# Designing a minibinder for a YCII-related domain

How does a small protein grip a surface where aromatic rings and methionines lie among charged side chains and exposed backbone? Covering oily groups is generally favorable, but polar groups that lose their water need new partners. That is the problem at this site on a YCII-related domain-containing protein from Alphaproteobacteria.

Target sequence: MADKRFMYIYHGGSDMRQPETDEARNAEMARWQSWMDGIRDHIADEGAPAGKSHTVSRDGVAHDGGPNPVFGYTLVNATDIDEAIAMAKDCPMVLDGGSIEVCEAMQM

The starting minibinder, 71 residues long: SMTEEEIEAEIKRLKKLLKKLQKDFRKFIKKAKGMPFGAFPKALMMAMQIAGVENRIDELERELRRLKAAR

Modelled complex:
Amino acid sequence: MADKRFMYIYHGGSDMRQPETDEARNAEMARWQSWMDGIRDHIADEGAPAGKSHTVSRDGVAHDGGPNPVFGYTLVNATDIDEAIAMAKDCPMVLDGGSIEVCEAMQM
Amino acid sequence: SMTEEEIEAEIKRLKKLLKKLQKDFRKFIKKAKGMPFGAFPKALMMAMQIAGVENRIDELERELRRLKAAR
Repeated sequence: MADKRFMYIYHGGSDMRQPETDEARNAEMARWQSWMDGIRDHIADEGAPAGKSHTVSRDGVAHDGGPNPVFGYTLVNATDIDEAIAMAKDCPMVLDGGSIEVCEAMQM
Repeated sequence: SMTEEEIEAEIKRLKKLLKKLQKDFRKFIKKAKGMPFGAFPKALMMAMQIAGVENRIDELERELRRLKAAR
């Protein structure tokens, strides 16, 4: 039976610390690359960064991304939601204080 | 706490940095269209850095308005 597909939606908190030097940026990028390499066989779509998010609702448009802005996405294949969550726990986004929203992308 | 003058100077510095980061990001995204796998982590980090600077500018602009309203 084929794996199920899950969305990883990357959220950054307003209090996430950013690398301040080229050395810290390179180290953070290496952590990201190591995580992506470790789940490479599960990647259905590496994804893309998101531009500034805007929230459209009955009350209008919020241009500040709200309390939990989206910064990008990746699509992964996994046997179930528990495996998808387990892989997400080691992501630098999570370890650095942001979050990943994990949900199944239902295949039609 | 920062004075109005210090806040204004920091906003100016951050807006200059933001323009540089946005230029670098657009250049990287254009280059990355021809890359196979592996461009995403760097692109995501650049986008998060830009958002962080934008948020800091917004925070300082709110503080400046608060201080000016208290005069």

Every structure and binding outcome here is computed, not measured. Each variant makes one substitution in the parent, the best binder so far, and is compared with it.

1. Does Ala43Glu, in the binder's second helix where alanine rests against target Pro49, leave binding unchanged? No, predicted binding goes down. The variant cannot be placed reliably on the target, perhaps because a larger, charged side chain is a poor neighbor for the proline ring.

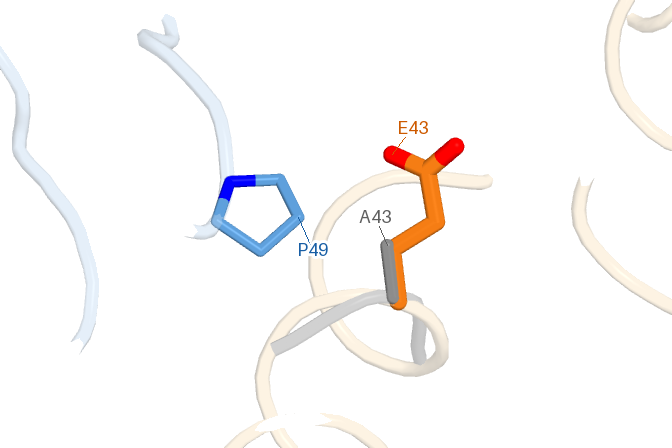
Ala43Glu near target Pro49, with the old side chain gray, the new one orange and the target's residues blue. These views use one predicted model apiece and draw its polar contacts as dashes; the text goes by what most predictions agree on, which may be fewer bonds.

2. How does Ile29Tyr, replacing a first-helix residue that only grazes target Pro49, change binding? It leaves predicted binding about as is. The tyrosine finds no lasting partner on the target, which suggests a peripheral position.

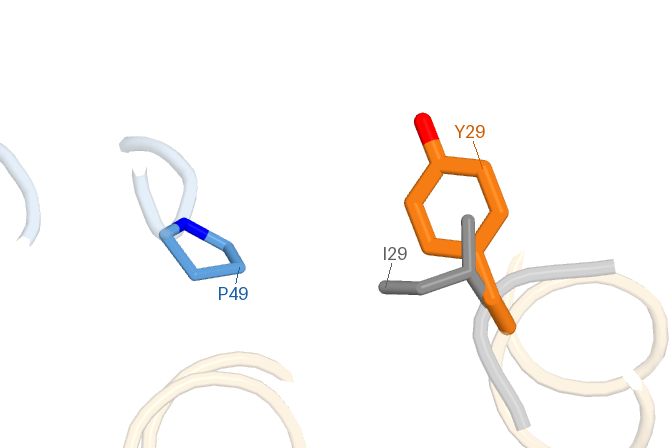
Ile29Tyr, shown with target Pro49.

3. Would Gln49His, where the second helix lightly brushes target Gln18 and Arg25, count as affinity-maturing? Yes, it matures predicted affinity and becomes part of the parent. The histidine lies against Arg25 and hydrogen-bonds to it, probably offering a better-defined partner than flexible glutamine. Binder Phe40 also gains contact with target Trp32, though some contacts elsewhere are lost.

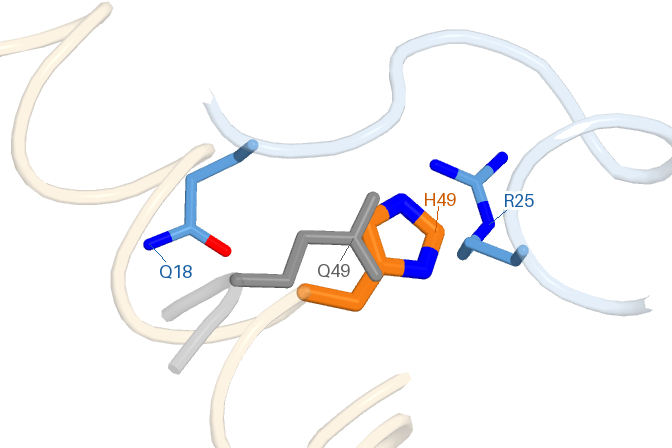
Gln49His with target Gln18 and Arg25.

4. Does Phe25Met, which removes a first-helix ring lying against target Pro49, leave binding unchanged? Yes, the prediction is essentially unchanged. Methionine makes no stable target contact, so touching Pro49 from here seems dispensable.

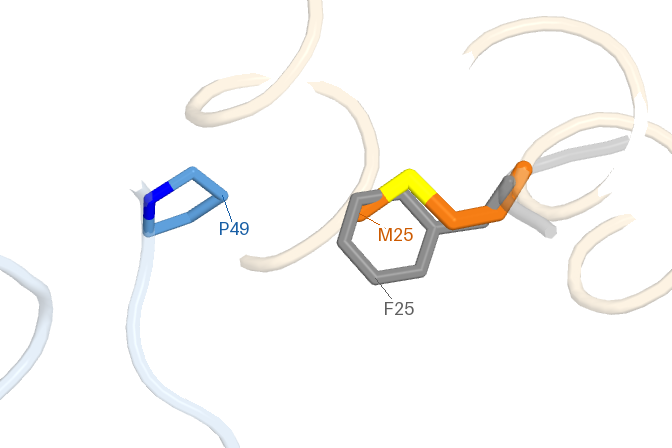
Phe25Met, shown with target Pro49.

5. Binder Phe40, early in the second helix, nestles among target Tyr10, Trp32, Met36 and the loop from Glu46 to Pro49, with a backbone hydrogen bond to Glu46. What does Phe40Tyr do to binding? It severely erodes predicted binding. Tyrosine keeps most of those neighbors and hydrogen-bonds to the backbone of target Ala48 and Tyr73. Those bonds may not repay the cost of crowding a hydroxyl into the pocket and stripping away its water.

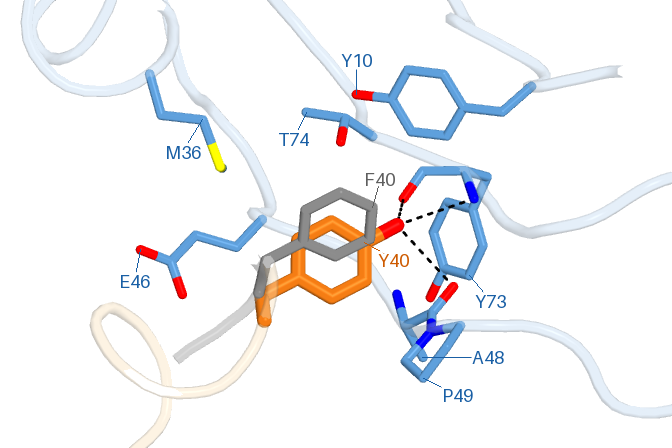
Phe40Tyr among target Tyr10, Met36, Glu46, Ala48, Pro49 and Tyr73.

6. Would Phe40His, exchanging the ring in that same pocket for a smaller one, mature affinity? No, predicted affinity falls sharply. No dependable bound arrangement emerges. As with tyrosine, the likely trouble is polarity in a pocket that prefers hydrocarbon.

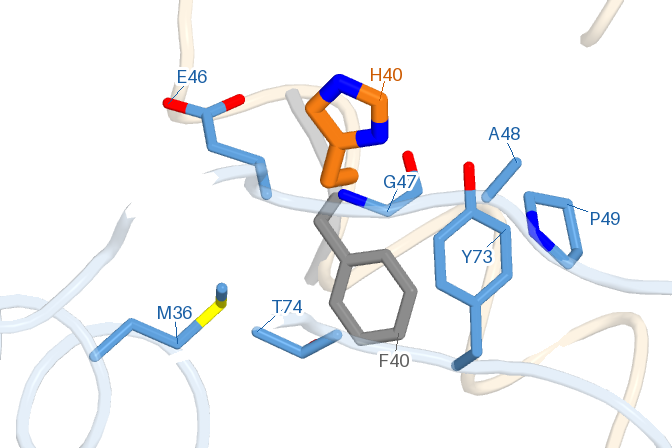
Phe40His with target Met36, Glu46 to Pro49, and Tyr73.

7. Does Leu44Ile, where the second helix meets target Trp32, leave binding unchanged? Yes, modelled binding is about the same. Isoleucine keeps Trp32 and also reaches target Pro49 and Phe71, so either oily shape appears to serve.

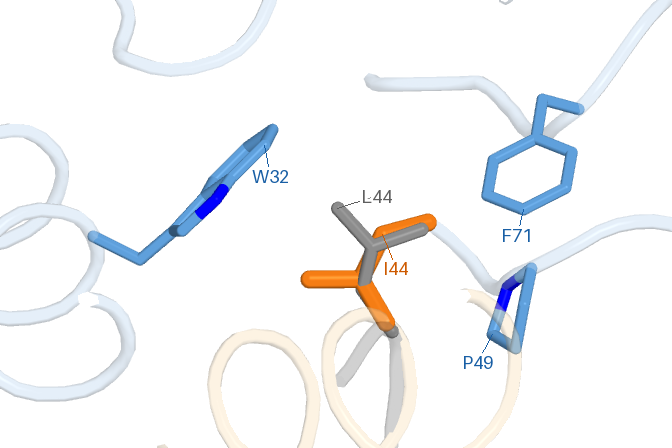
Leu44Ile with target Trp32, Pro49 and Phe71.

8. In the binder's connecting loop, the backbone of Gly38 hydrogen-bonds to target Glu46. How does Gly38Arg affect binding? It erodes predicted binding. Arginine only skims target Gln33, and binder Phe40 loses its hold on Glu46 and Trp32. Glycine's backbone freedom may be what lets this turn fit.

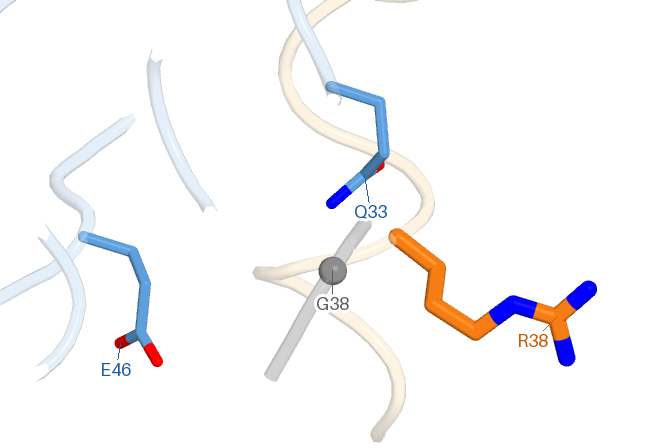
Gly38Arg with target Gln33 and Glu46.

9. Would Phe37Glu, replacing a loop ring that lies across target Arg40, Ile43 and Glu46, mature affinity? No, it lowers predicted affinity. Glutamate finds no steady partner, even in Arg40, and binder Phe40 loses its backbone bond to Glu46. This patch seems to prefer a nonpolar cover.

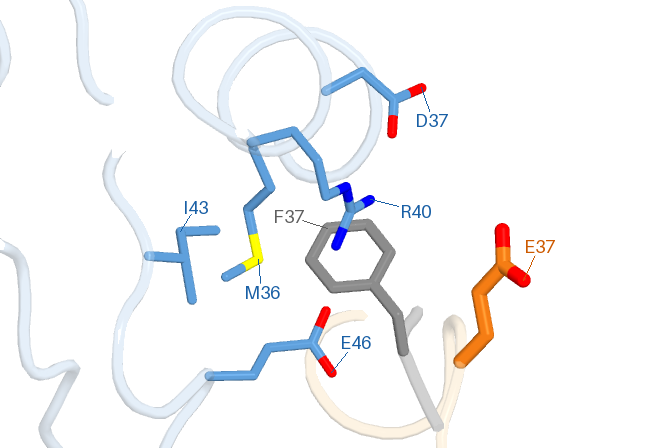
Phe37Glu with target Met36, Asp37, Arg40, Ile43 and Glu46.

10. Does Gly34Lys, at a first-helix position with no stable target contact, leave binding unchanged? No, predicted binding goes up, and the lysine is carried forward. It makes no stable contact either, and binder Phe25 slips off target Pro49, so the contacts do not explain the gain. Lysine's greater preference for helices might contribute.

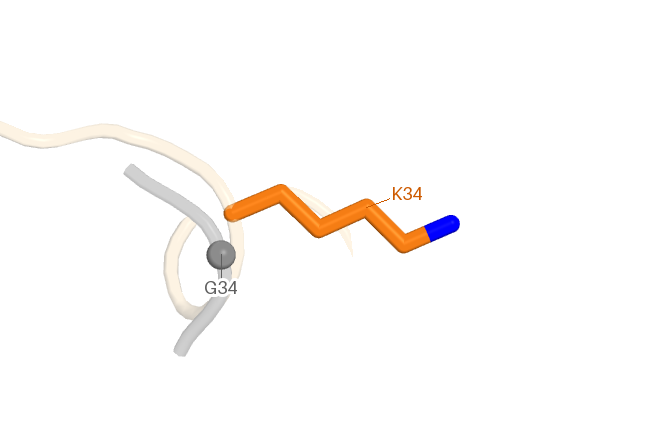
Gly34Lys, with no target residue near enough to draw.

11. What happens to binding with Phe40Val, which removes the ring lodged between target Tyr10, Trp32, Met36 and the Glu46 loop? Predicted binding weakens. Valine keeps the backbone bond but touches only target Glu46 and Gly47. It probably underfills the pocket, a milder penalty than either polar ring incurs.

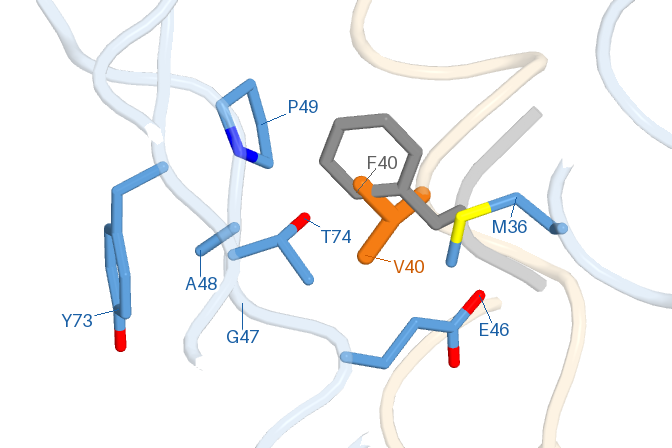
Phe40Val with target Met36, Glu46 to Pro49, and Tyr73.

12. Would Phe37Lys, where the parent's ring covers target Met36, Arg40, Ile43 and Glu46, be affinity-maturing? No, computed affinity drops steeply. Lysine settles on nothing, and binder Gly38 and Ala39 lose their backbone bonds to Glu46. The ring may therefore help position the neighboring backbone.

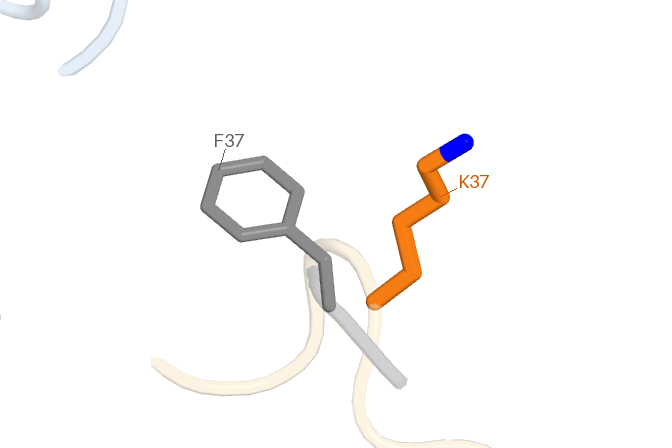
Phe37Lys, with the parent overlaid on the new pose and no target residue near enough to draw.

13. Does Pro41Val, where the second helix sits against target Trp32, Gln33 and Met36, leave binding unchanged? No, predicted binding goes down. Valine retains those partners and adds target Met29, but binder Ala39 loses its bond to target Glu46. Proline's rigidity plausibly sets the shape of the helix's first turn.

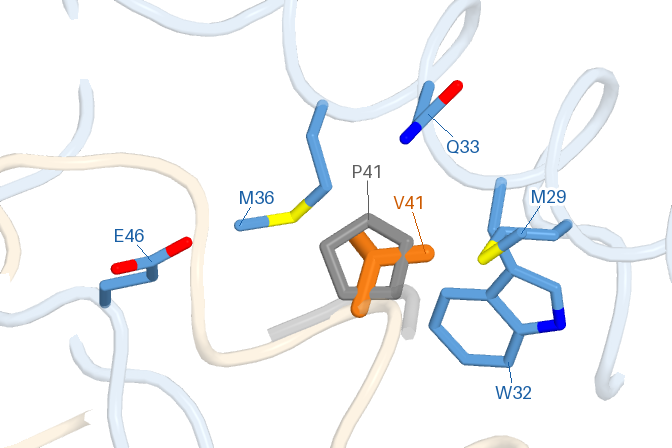
Pro41Val with target Met29, Trp32, Gln33 and Met36.

14. How does Ala51Val, at a second-helix position with no persistent target contact, change binding? It boosts predicted binding, and this variant becomes the parent. Valine reaches target Gly51 and Lys52, while binder Leu44 picks up target Pro49 and Phe71. The added bulk probably closes a gap and helps seat the helix.

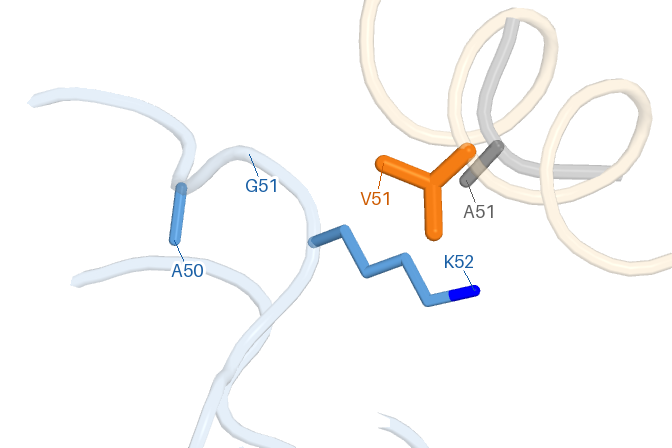
Ala51Val with target Ala50, Gly51 and Lys52.

15. Would Ala43Leu, enlarging the alanine beside target Pro49, mature affinity? No, predicted affinity stays about flat. Leucine keeps that contact while binder Phe25 and Leu44 lose theirs with the proline. Given the glutamate result, this position seems to tolerate bulk better than negative charge.

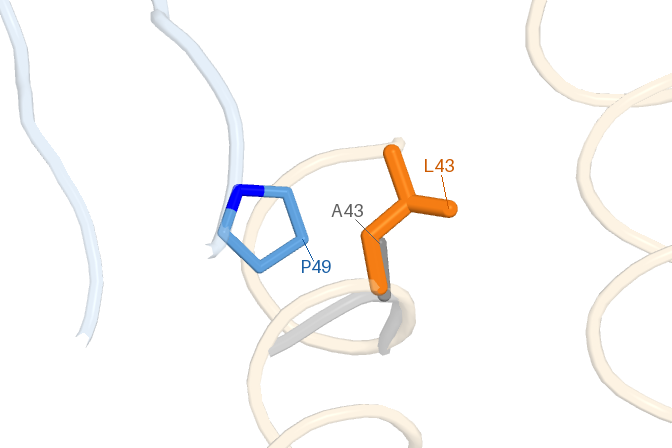
Ala43Leu beside target Pro49.

16. Does Phe37Ile, replacing the ring over target Met36, Arg40, Ile43 and Glu46, leave binding unchanged? No, modelled binding declines. Isoleucine merely brushes Arg40 and Glu46. Being oily is apparently insufficient without the ring's reach and broad face.

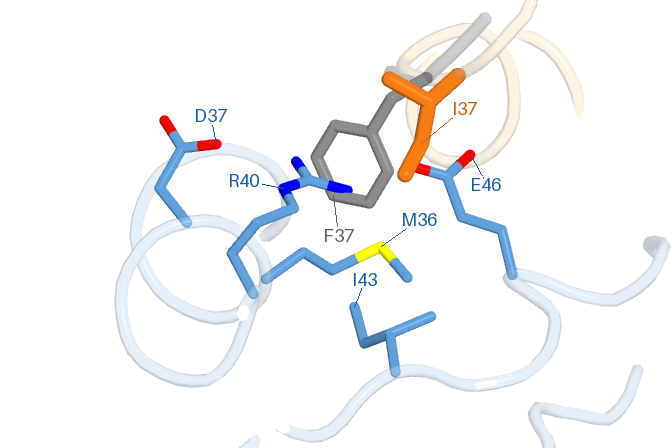
Phe37Ile with target Met36, Asp37, Arg40, Ile43 and Glu46.

17. What does Gln22Glu, at a first-helix position lacking a steady target partner, do to binding? It leaves predicted binding much as it is. Glutamate also stays unengaged, so its charge presumably remains in water.

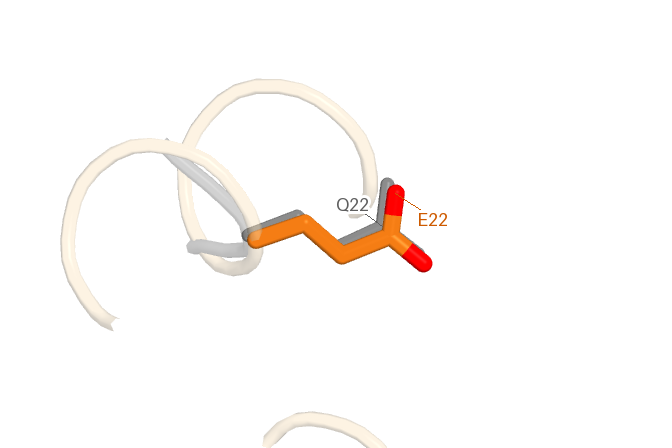
Gln22Glu, with no target residue close enough to show.

18. Would Phe25Asn, replacing the first-helix ring that again leans on target Pro49, be affinity-maturing? No, it greatly erodes predicted affinity. Asparagine makes no lasting contact, and binder Ala39 loses its bond to target Glu46. Since methionine gives up Pro49 harmlessly in an earlier parent, the likelier problem is a small polar residue disrupting the binder's own hydrophobic packing.

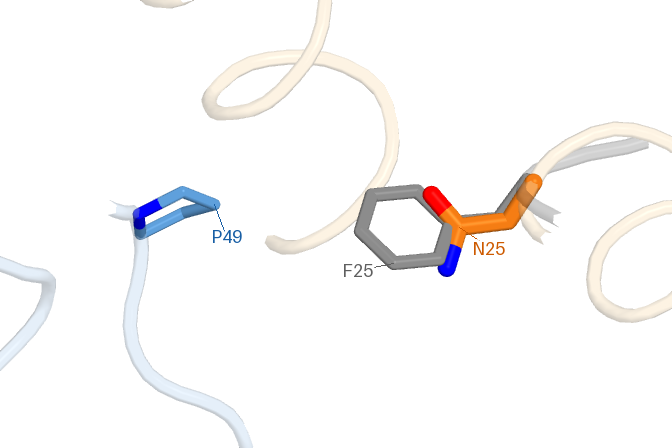
Phe25Asn, shown with target Pro49.

19. Does Met48Phe, where the second helix touches target Gln18 and Phe71, leave binding unchanged? No, predicted binding goes down. The ring meets target Met16, Phe71 and Met93, but binder Leu44 loses Phe71 and binder Ala39 loses its bond to Glu46. A rigid ring may nudge the helix where methionine can bend to fit.

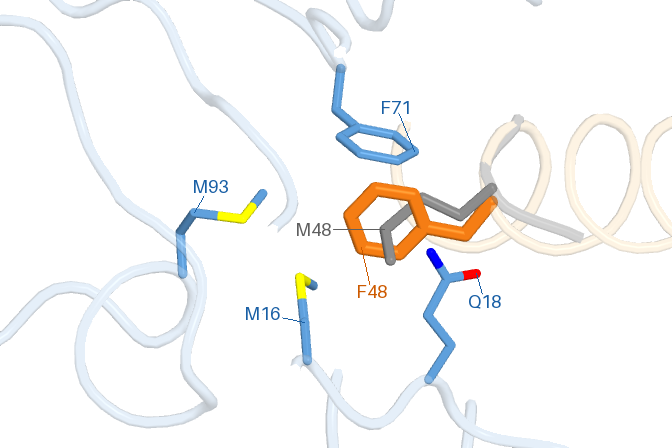
Met48Phe with target Met16, Gln18, Phe71 and Met93.

The best design combines Gln49His, Gly34Lys and Ala51Val. It is predicted to bind far better than the starting design, with a confidently modelled interface.

Final sequence: SMTEEEIEAEIKRLKKLLKKLQKDFRKFIKKAKKMPFGAFPKALMMAMHIVGVENRIDELERELRRLKAAR

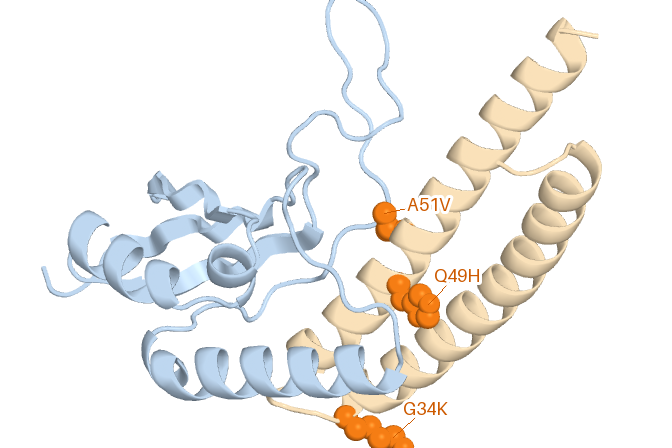
The whole final complex, with the target pale blue, the binder pale orange and side chains that differ from the start as orange spheres.

What does this target want from a binder? Above all, the predictions favor a well-shaped turn leading into the second helix. Binder Phe37 spreads a broad nonpolar face over the patch around target Ile43, while binder Phe40 fills the pocket beside target Tyr10 and Trp32. Glycine at binder position 38 and proline at 41 appear to help present the backbone that hydrogen-bonds to target Glu46.

Along the binder's helices, the models favor nonpolar side chains with some latitude: phenylalanine or methionine at 25, alanine or leucine at 43, and leucine or isoleucine at 44. They prefer flexible methionine at 48, histidine at 49 to pair with target Arg25, and valine at 51 to reach target Gly51 and Lys52. That lysine also meets binder Asn55 and Asp58 through a hydrogen bond and a salt bridge, though no variant tests them. Binder Lys34 is favored without any steady target contact.

The predictions argue against polar rings or a small side chain at binder position 40, charge or a shorter oily group at 37, glutamate at 43, asparagine at 25 and phenylalanine at 48. A new contact is not enough on its own: the favored substitutions are ones that leave the turn's fit intact.